Substitutions in a minibinder directed against SsgA

The target was SsgA, a sporulation protein from Streptomyces. The site addressed by the binder was a face of β-strands bearing aromatic and aliphatic side chains, bordered by loops that carry glycines and charged residues. All structures and outcomes described here were computed with a structural model and remain plausible predictions, unverified by experiment.

Target sequence: MTAIITSNVHMLLESGRHRDPVLTRLEYRSDRPYEVTASFRHAGRAAVSWTFARELLLDGLSAFTGDGDVSVWVLNHDSGHRVYLSLFSRSGLCLLSARAADIAAWCRETTELVPVGSEHEHYDIDAELRAILR

Starting binder sequence: MLIKRIAAEAQKVFNKAKNEDDQFFIIMVFALFFAVMNGRATKEDVKEFQQEVEEDEDLSEEVKKFLAEKLNFLLYELSRRNR

Co-folded model of the target and the binder:
Amino acid sequence: MTAIITSNVHMLLESGRHRDPVLTRLEYRSDRPYEVTASFRHAGRAAVSWTFARELLLDGLSAFTGDGDVSVWVLNHDSGHRVYLSLFSRSGLCLLSARAADIAAWCRETTELVPVGSEHEHYDIDAELRAILR
Amino acid sequence: MLIKRIAAEAQKVFNKAKNEDDQFFIIMVFALFFAVMNGRATKEDVKEFQQEVEEDEDLSEEVKKFLAEKLNFLLYELSRRNR
Repeated sequence: MTAIITSNVHMLLESGRHRDPVLTRLEYRSDRPYEVTASFRHAGRAAVSWTFARELLLDGLSAFTGDGDVSVWVLNHDSGHRVYLSLFSRSGLCLLSARAADIAAWCRETTELVPVGSEHEHYDIDAELRAILR
Repeated sequence: MLIKRIAAEAQKVFNKAKNEDDQFFIIMVFALFFAVMNGRATKEDVKEFQQEVEEDEDLSEEVKKFLAEKLNFLLYELSRRNR
């Protein structure tokens, strides 16, 4: 049984002196309980998707957390906490930010669906291997 | 760990930021630190950022000192590793 949680989150691309809006869709699947996917759409271009560990977001809300090409960290602004997402691509560093409350709310939905520590109950290694071997 | 300590340091300085340039450069130097630690930024990238800091007329002295300290550390690390 697979459940999917999605949310549209407003993010800002931090580029030089400009902050450009980026429509971001977050997706979590119960049959892939360790990962999340973020799809970014900027300036009418095709969406770019990144898949990374759910734990990165969960831990990143409390302290800087990095895993390979992705990091998550928080700064406290006068207007509230903002989450920063650093992404390394072939084109270089992409820095995005969002209201921490929006990210945290979605993260809570994912943990209500699949609690931390129970991910193994939803993961099917044999199904994943069969998908690869097709 | 070094990155977590730098993050805490950056937050302390960010709390004292007096203007938008202070905030922007603190955010960007932390992103640059991450890039260097992951082998994705070069010595030239760090020097270019250092020049932007030196040319900025609105940075407060406390923030400028913090940025200079972090950028000098990055340049030292990159020179030691031939990067």

The 83-residue helical binder met the target mainly through its first two helices. From helix 1, I3 rested on target F64, while Q11 and F14 lay along the strand carrying target L75, N76 and H77. Helix 2 crossed the sheet, and R40, in the following loop, formed a salt bridge with target D69. Each mutant was compared with its parent, the best design obtained up to that point.

The F14→L/R40→D mutant was predicted to bind less strongly than the starting design. In the parent, F14 lay against target L75, N76 and H77, and R40 touched target F88 besides pairing with D69. An aspartate would be expected to repel D69, but the mutant could not be placed reliably on the target, so its contacts were unknown.

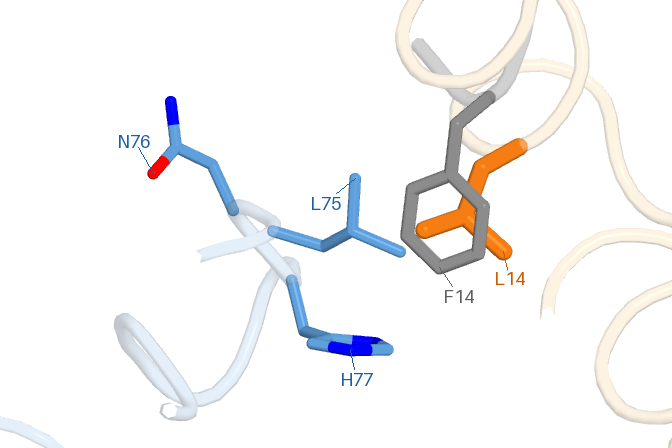
F14→L beside target L75, N76 and H77, with the old side chain in gray, the new one in orange and target residues in blue. Here and below, any dashes link polar atoms that lie close in one sampled model; only those that persist from model to model count as bonds in the text.

Relative to the parent, F30→M/F34→G greatly strengthened the predicted association. Both positions lie in helix 2. M30 kept the contacts of F30 with target F64 and W73, whereas G34 only grazed target F64 and S71, giving up the reach of F34 to V70, S86 and F88. Binder M28 and A31 now met target L93, and A31 also met W73. Removing bulk may have let the helix settle closer to the sheet, although the contribution of each substitution was unresolved. This mutant became the parent.

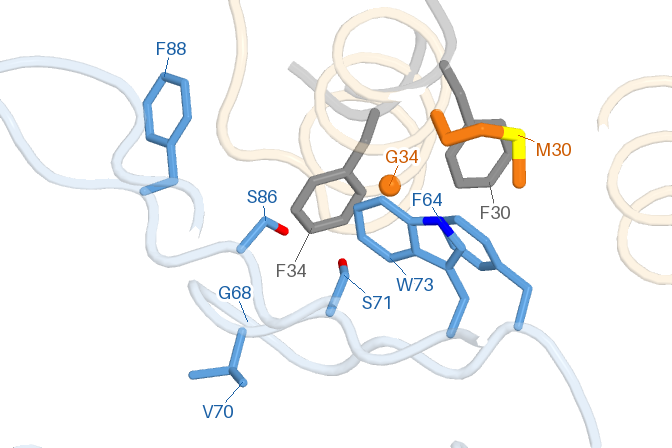
F30→M/F34→G with target F64, S71, W73, S86 and F88.

In the A7→F mutant, predicted recognition of the target was better. The alanine in helix 1 had made no stable contact, whereas the phenylalanine reached target F64 and W73. A large nonpolar ring suits this aromatic patch, and probably buried surface that a methyl group could not reach. The substitution was retained.

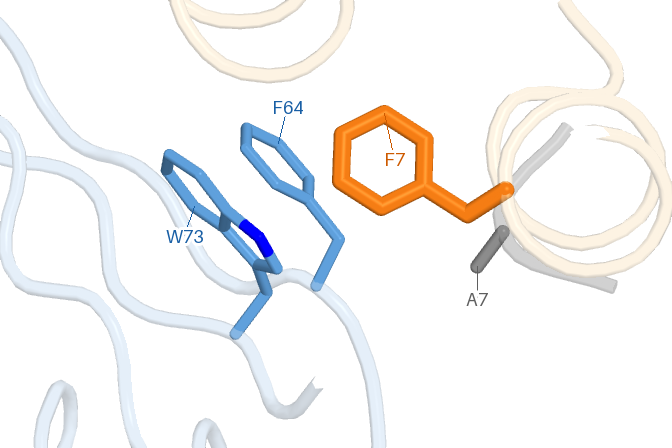
A7→F with target F64 and W73.

Introducing F33→A/N38→Q, both in helix 2, gave a further improvement in modelled binding. Neither side chain at position 33 engaged the target. N38 had hydrogen bonded to target S71 and the G68 backbone; the longer glutamine instead lay against target F64 and G66, and binder R40 took up a hydrogen bond to the G68 backbone. This rearrangement may have suited the loop better, but an indirect effect of A33 could not be excluded. Both substitutions were carried forward.

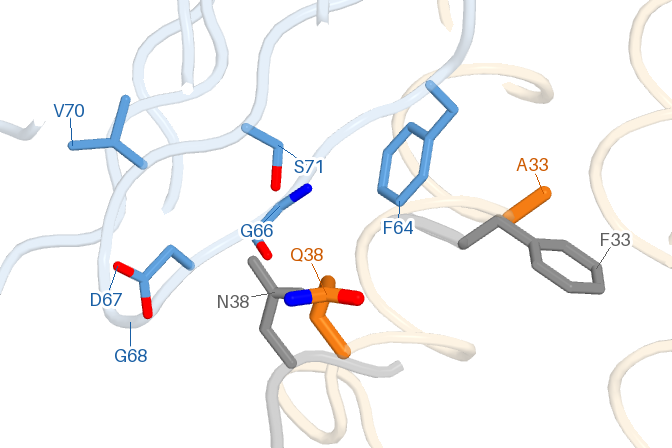
F33→A/N38→Q with target F64, G66, G68 and S71.

The outcome of I3→F/Q38→N for engagement of the target was a predicted loss. F3 did not keep the contact of I3 with target F64, and binder F7 parted from target W73. N38 recovered its hydrogen bonds to target G68 and S71, while R40 lost its own to G68. The restored bonds were apparently insufficient to offset the losses, and the parent was kept.

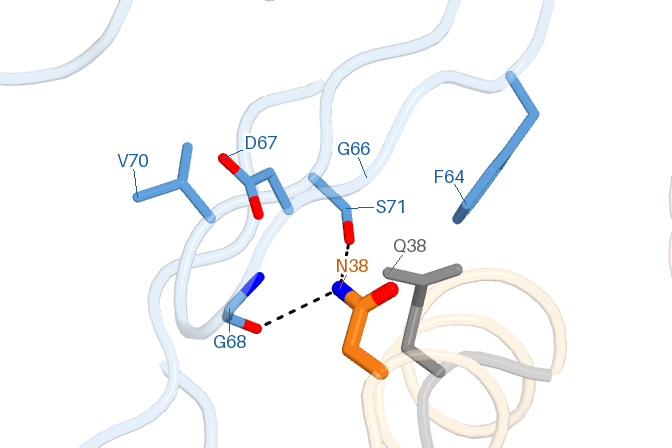
Q38→N with target F64, G66, D67, G68 and S71.

The N72→D mutant was predicted to bind about as strongly as the parent and was not adopted. Neither residue at this helix 4 position made steady contact with the target, which presumably explains why the added charge mattered little.

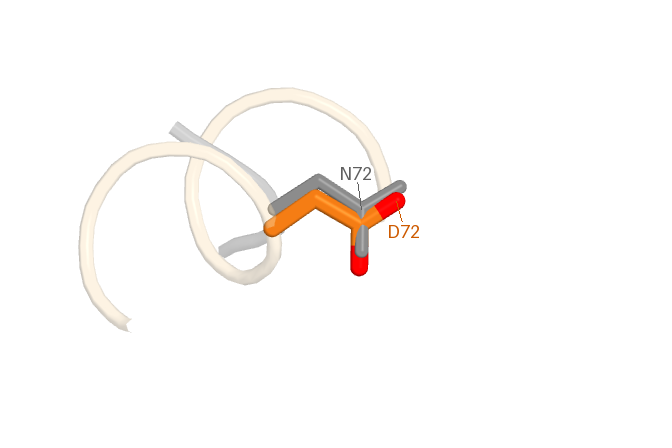
N72→D, with no target residue near enough to be drawn.

Relative to the parent, I3→F alone weakened the modelled association. The contact with target F64 was again lost, and new hydrogen bonds from Q38 to the target backbone at G68 and V70 did not compensate. I3→F could therefore account for the decline seen when it accompanied Q38→N. The compact, branched isoleucine seemed to fit beside F64 better than a rigid ring.

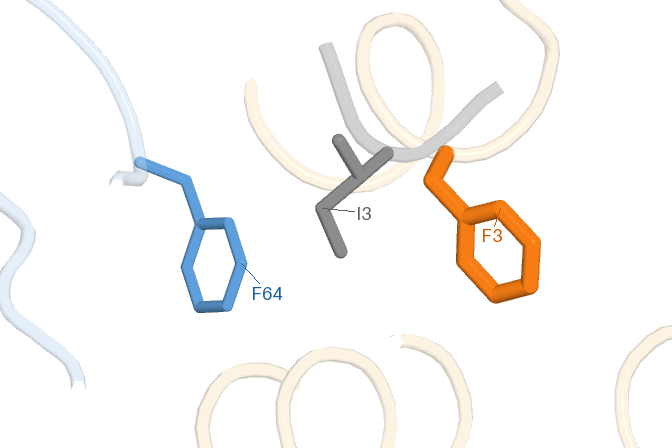
I3→F with target F64.

In the Q11→T/F14→H mutant, computed recognition was much poorer. Q11 had lain against target L75 and N76 and hydrogen bonded to the N76 backbone, while F14 spanned L75 and H77. Both replacements touched only L75. Threonine was probably too short to reach the backbone, and histidine is a smaller, more polar cover for a leucine, but their effects were not separated.

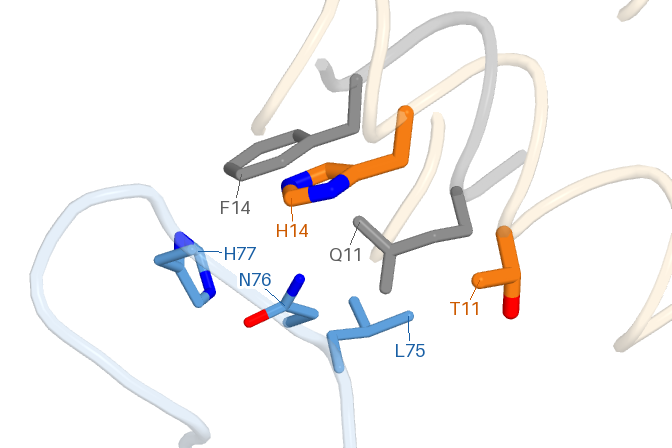
Q11→T/F14→H with target L75, N76 and H77.

Introducing F14→L/F24→I produced a steep decline in predicted binding. L14 kept target L75 but lost H77, and binder Q11 lost its hold on N76. In helix 2, I24 met target R19 instead of G16 and R17, against which the flat ring of F24 had rested. A new salt bridge from binder E20 to R19 did not rescue the mutant, suggesting that one or both rings mattered more.

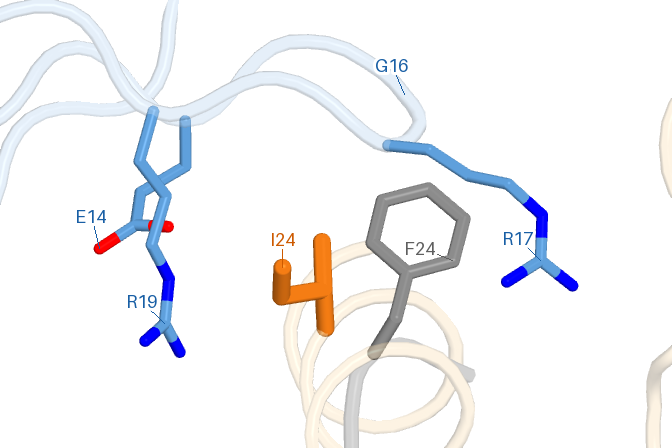
F24→I with target G16, R17 and R19.

The predicted outcome of D21→E/Q38→H was a large loss of engagement. At position 21 in helix 2, glutamate preserved the salt bridge to target R17 but not the close packing of the aspartate. H38 touched target G66 but no longer F64, and R40 lost its hydrogen bond to the target G68 backbone. Poorer fit at either loop could have been responsible.

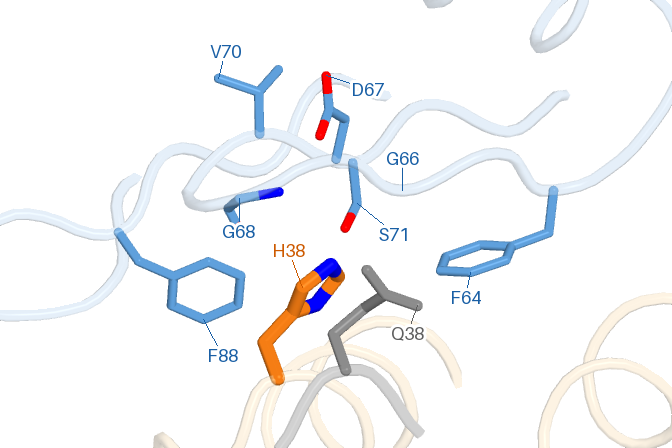
Q38→H with target F64, G66 and G68.

The Q11→T/D21→T mutant was expected to bind far less strongly. T11 again failed to reach target N76, and the neutral T21 offered target R17 a hydrogen bond in place of a salt bridge. Weakening polar anchors on both helices together may explain the size of the loss.

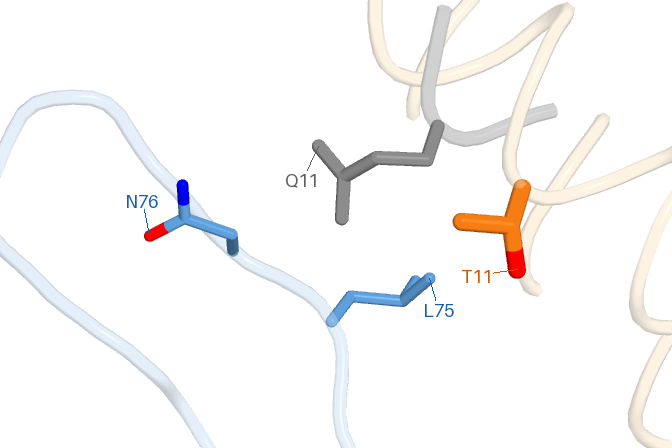
Q11→T with target L75 and N76.

Relative to the parent, V13→A did not appreciably alter the predicted association and was not retained. Although it lies in helix 1 beside F14, position 13 made no lasting target contact with either side chain.

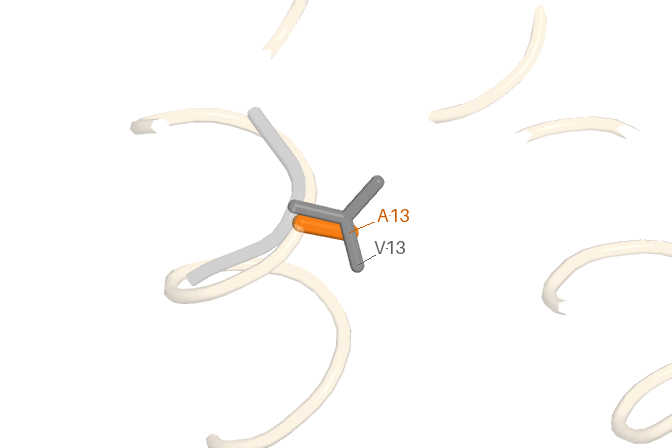
V13→A, with no target residue within drawing distance.

In the Q11→N mutant, modelled recognition was poorer. Asparagine kept the amide and the contact with target L75, but lost both the packing against N76 and the hydrogen bond to its backbone. As the side chain is only one methylene shorter, reach appeared to be important here, consistent with the threonine mutants.

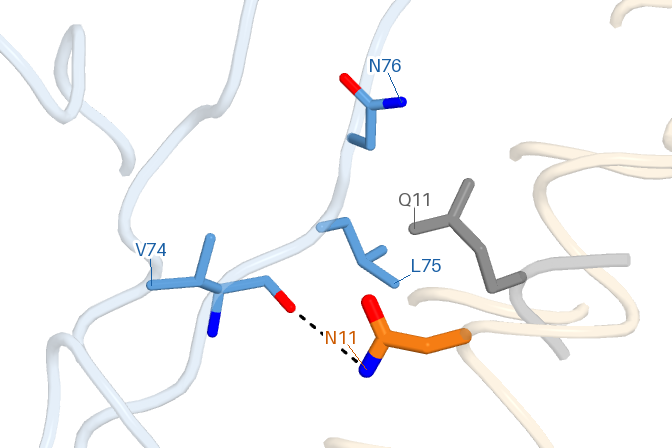
Q11→N with target V74, L75 and N76.

Introducing S79→E caused no real shift in computed binding, and the parent stood. Neither serine nor glutamate engaged the target from this position in helix 4, so the new charge presumably faced solvent.

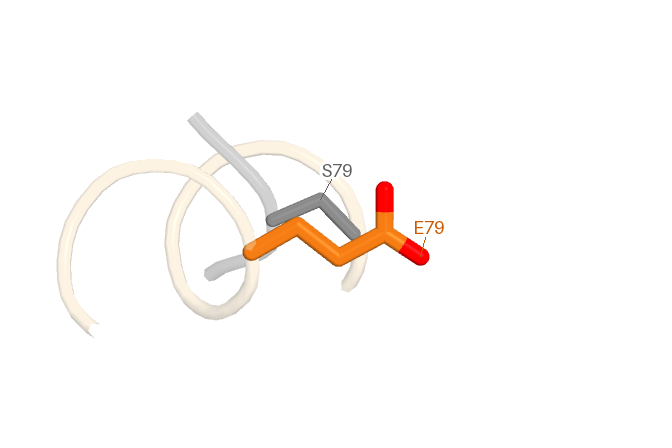
S79→E, with no target residue close enough to be shown.

The outcome of D21→W for engagement was a predicted loss. Tryptophan lay against target G16 and R17 but could not form the salt bridge, and binder F24 lost contact with R17. Added nonpolar surface seemed a poor exchange for a negative charge beside this arginine.

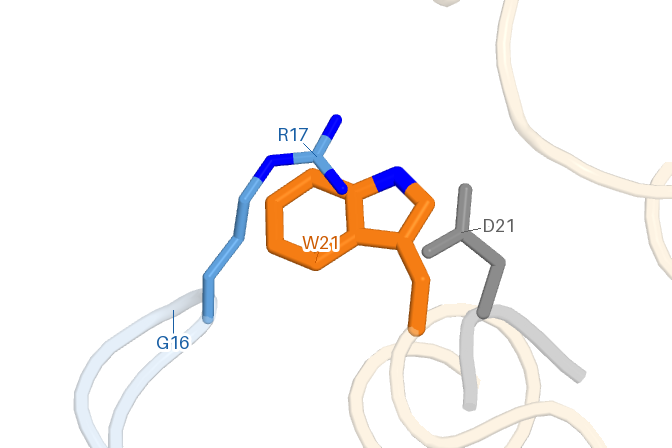
D21→W with target G16 and R17.

The F14→Y/Q38→H mutant was predicted to bind much less strongly. Y14 kept target L75 and H77 and added a hydrogen bond to H77, while H38 kept target F64 and G66. The contacts thus did not explain the result. Both mutants containing H38 fared badly, which cast suspicion on it, but it was never tested alone.

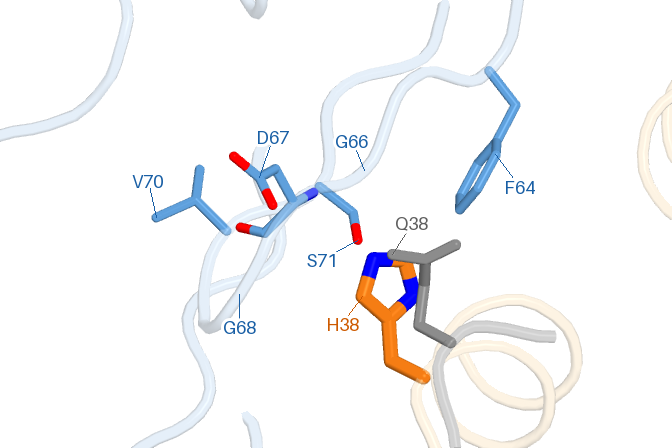
Q38→H with target F64, G66 and G68.

Relative to the parent, N15→S left the modelled association essentially unchanged and was not adopted. The asparagine in helix 1 had only brushed target N76, and losing so marginal a contact apparently cost little.

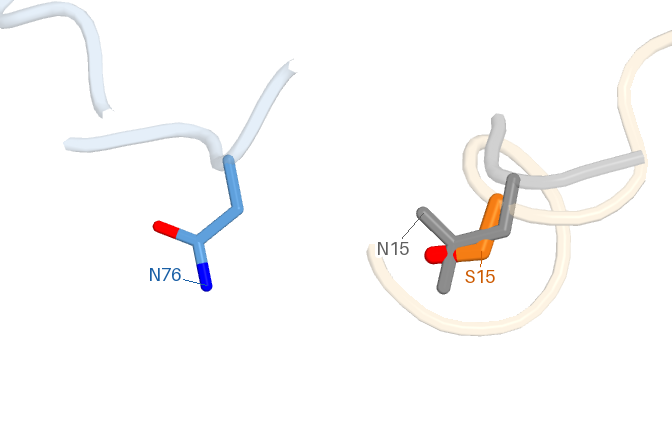
N15→S with target N76.

In the E20→R/F24→Y mutant, predicted recognition was intact but no better, so the parent was kept. E20 had made no stable contact, and R20 merely skimmed target R17. Y24 rested on target G16 and R17 as F24 had, suggesting that this position tolerated a hydroxyl when the ring was preserved.

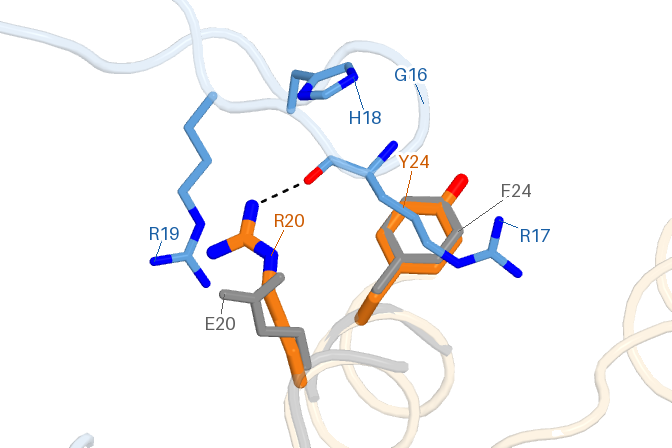
E20→R/F24→Y with target G16, R17 and R19.

Introducing F14→L/R40→K led to a sharp decline in predicted binding. L14 again lost target H77, and binder I27 lost target L75. K40 maintained the salt bridge to target D69 and the contact with F88, but not the hydrogen bond to the G68 backbone. The guanidinium of arginine can serve several partners more readily than the amine of lysine, although L14 could equally have caused the loss.

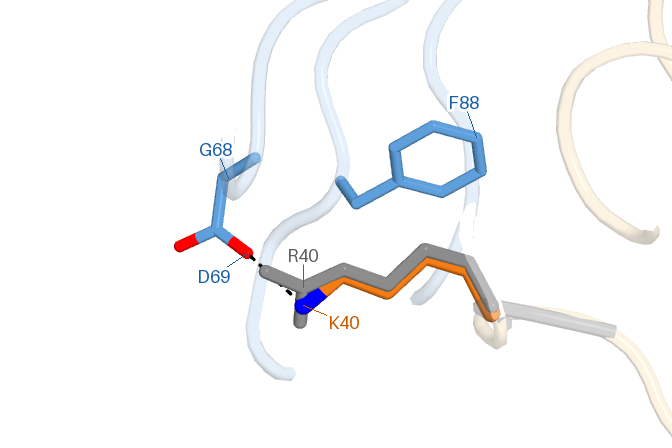
R40→K with target G68, D69 and F88.

The best design overall therefore carried A7→F/F30→M/F33→A/F34→G/N38→Q. It was predicted to bind far more strongly than the starting design, and its interface was modelled with confidence.

Final binder sequence: MLIKRIFAEAQKVFNKAKNEDDQFFIIMVMALAGAVMQGRATKEDVKEFQQEVEEDEDLSEEVKKFLAEKLNFLLYELSRRNR

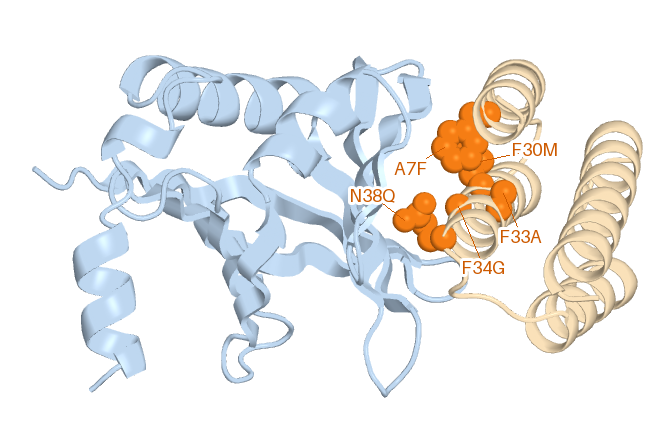
The final complex, with the target in pale blue, the binder in pale orange and side chains that differ from the start as orange spheres.

Taken together, the predictions favored nonpolar cover for target F64 and W73, supplied by isoleucine at binder position 3, phenylalanine at 7 and methionine at 30. They favored little bulk where helix 2 crossed the sheet: glycine at 34, introduced together with M30, and the original alanines at 31 and 35 against target L95 and F88. Along target L75 to H77, the preferred residues were a glutamine at 11, long enough to reach the backbone, and a phenylalanine at 14, with I27 bridging target L75 and Y84. The loop bearing target R17 was best matched by aspartate at 21 and an aromatic ring at 24, and the loop from target F64 to D69 by glutamine at 38 and arginine at 40.

The predictions disfavored a phenylalanine at 3, a shorter side chain at 11 and loss of the charge at 21. Replacing F14 or R40, or placing histidine at 38, also accompanied weaker modelled binding, though only in double mutants. The substitutions tested at 13, 15, 72 and 79 made little difference, and additional hydrogen bonds or salt bridges did not by themselves signal a better design.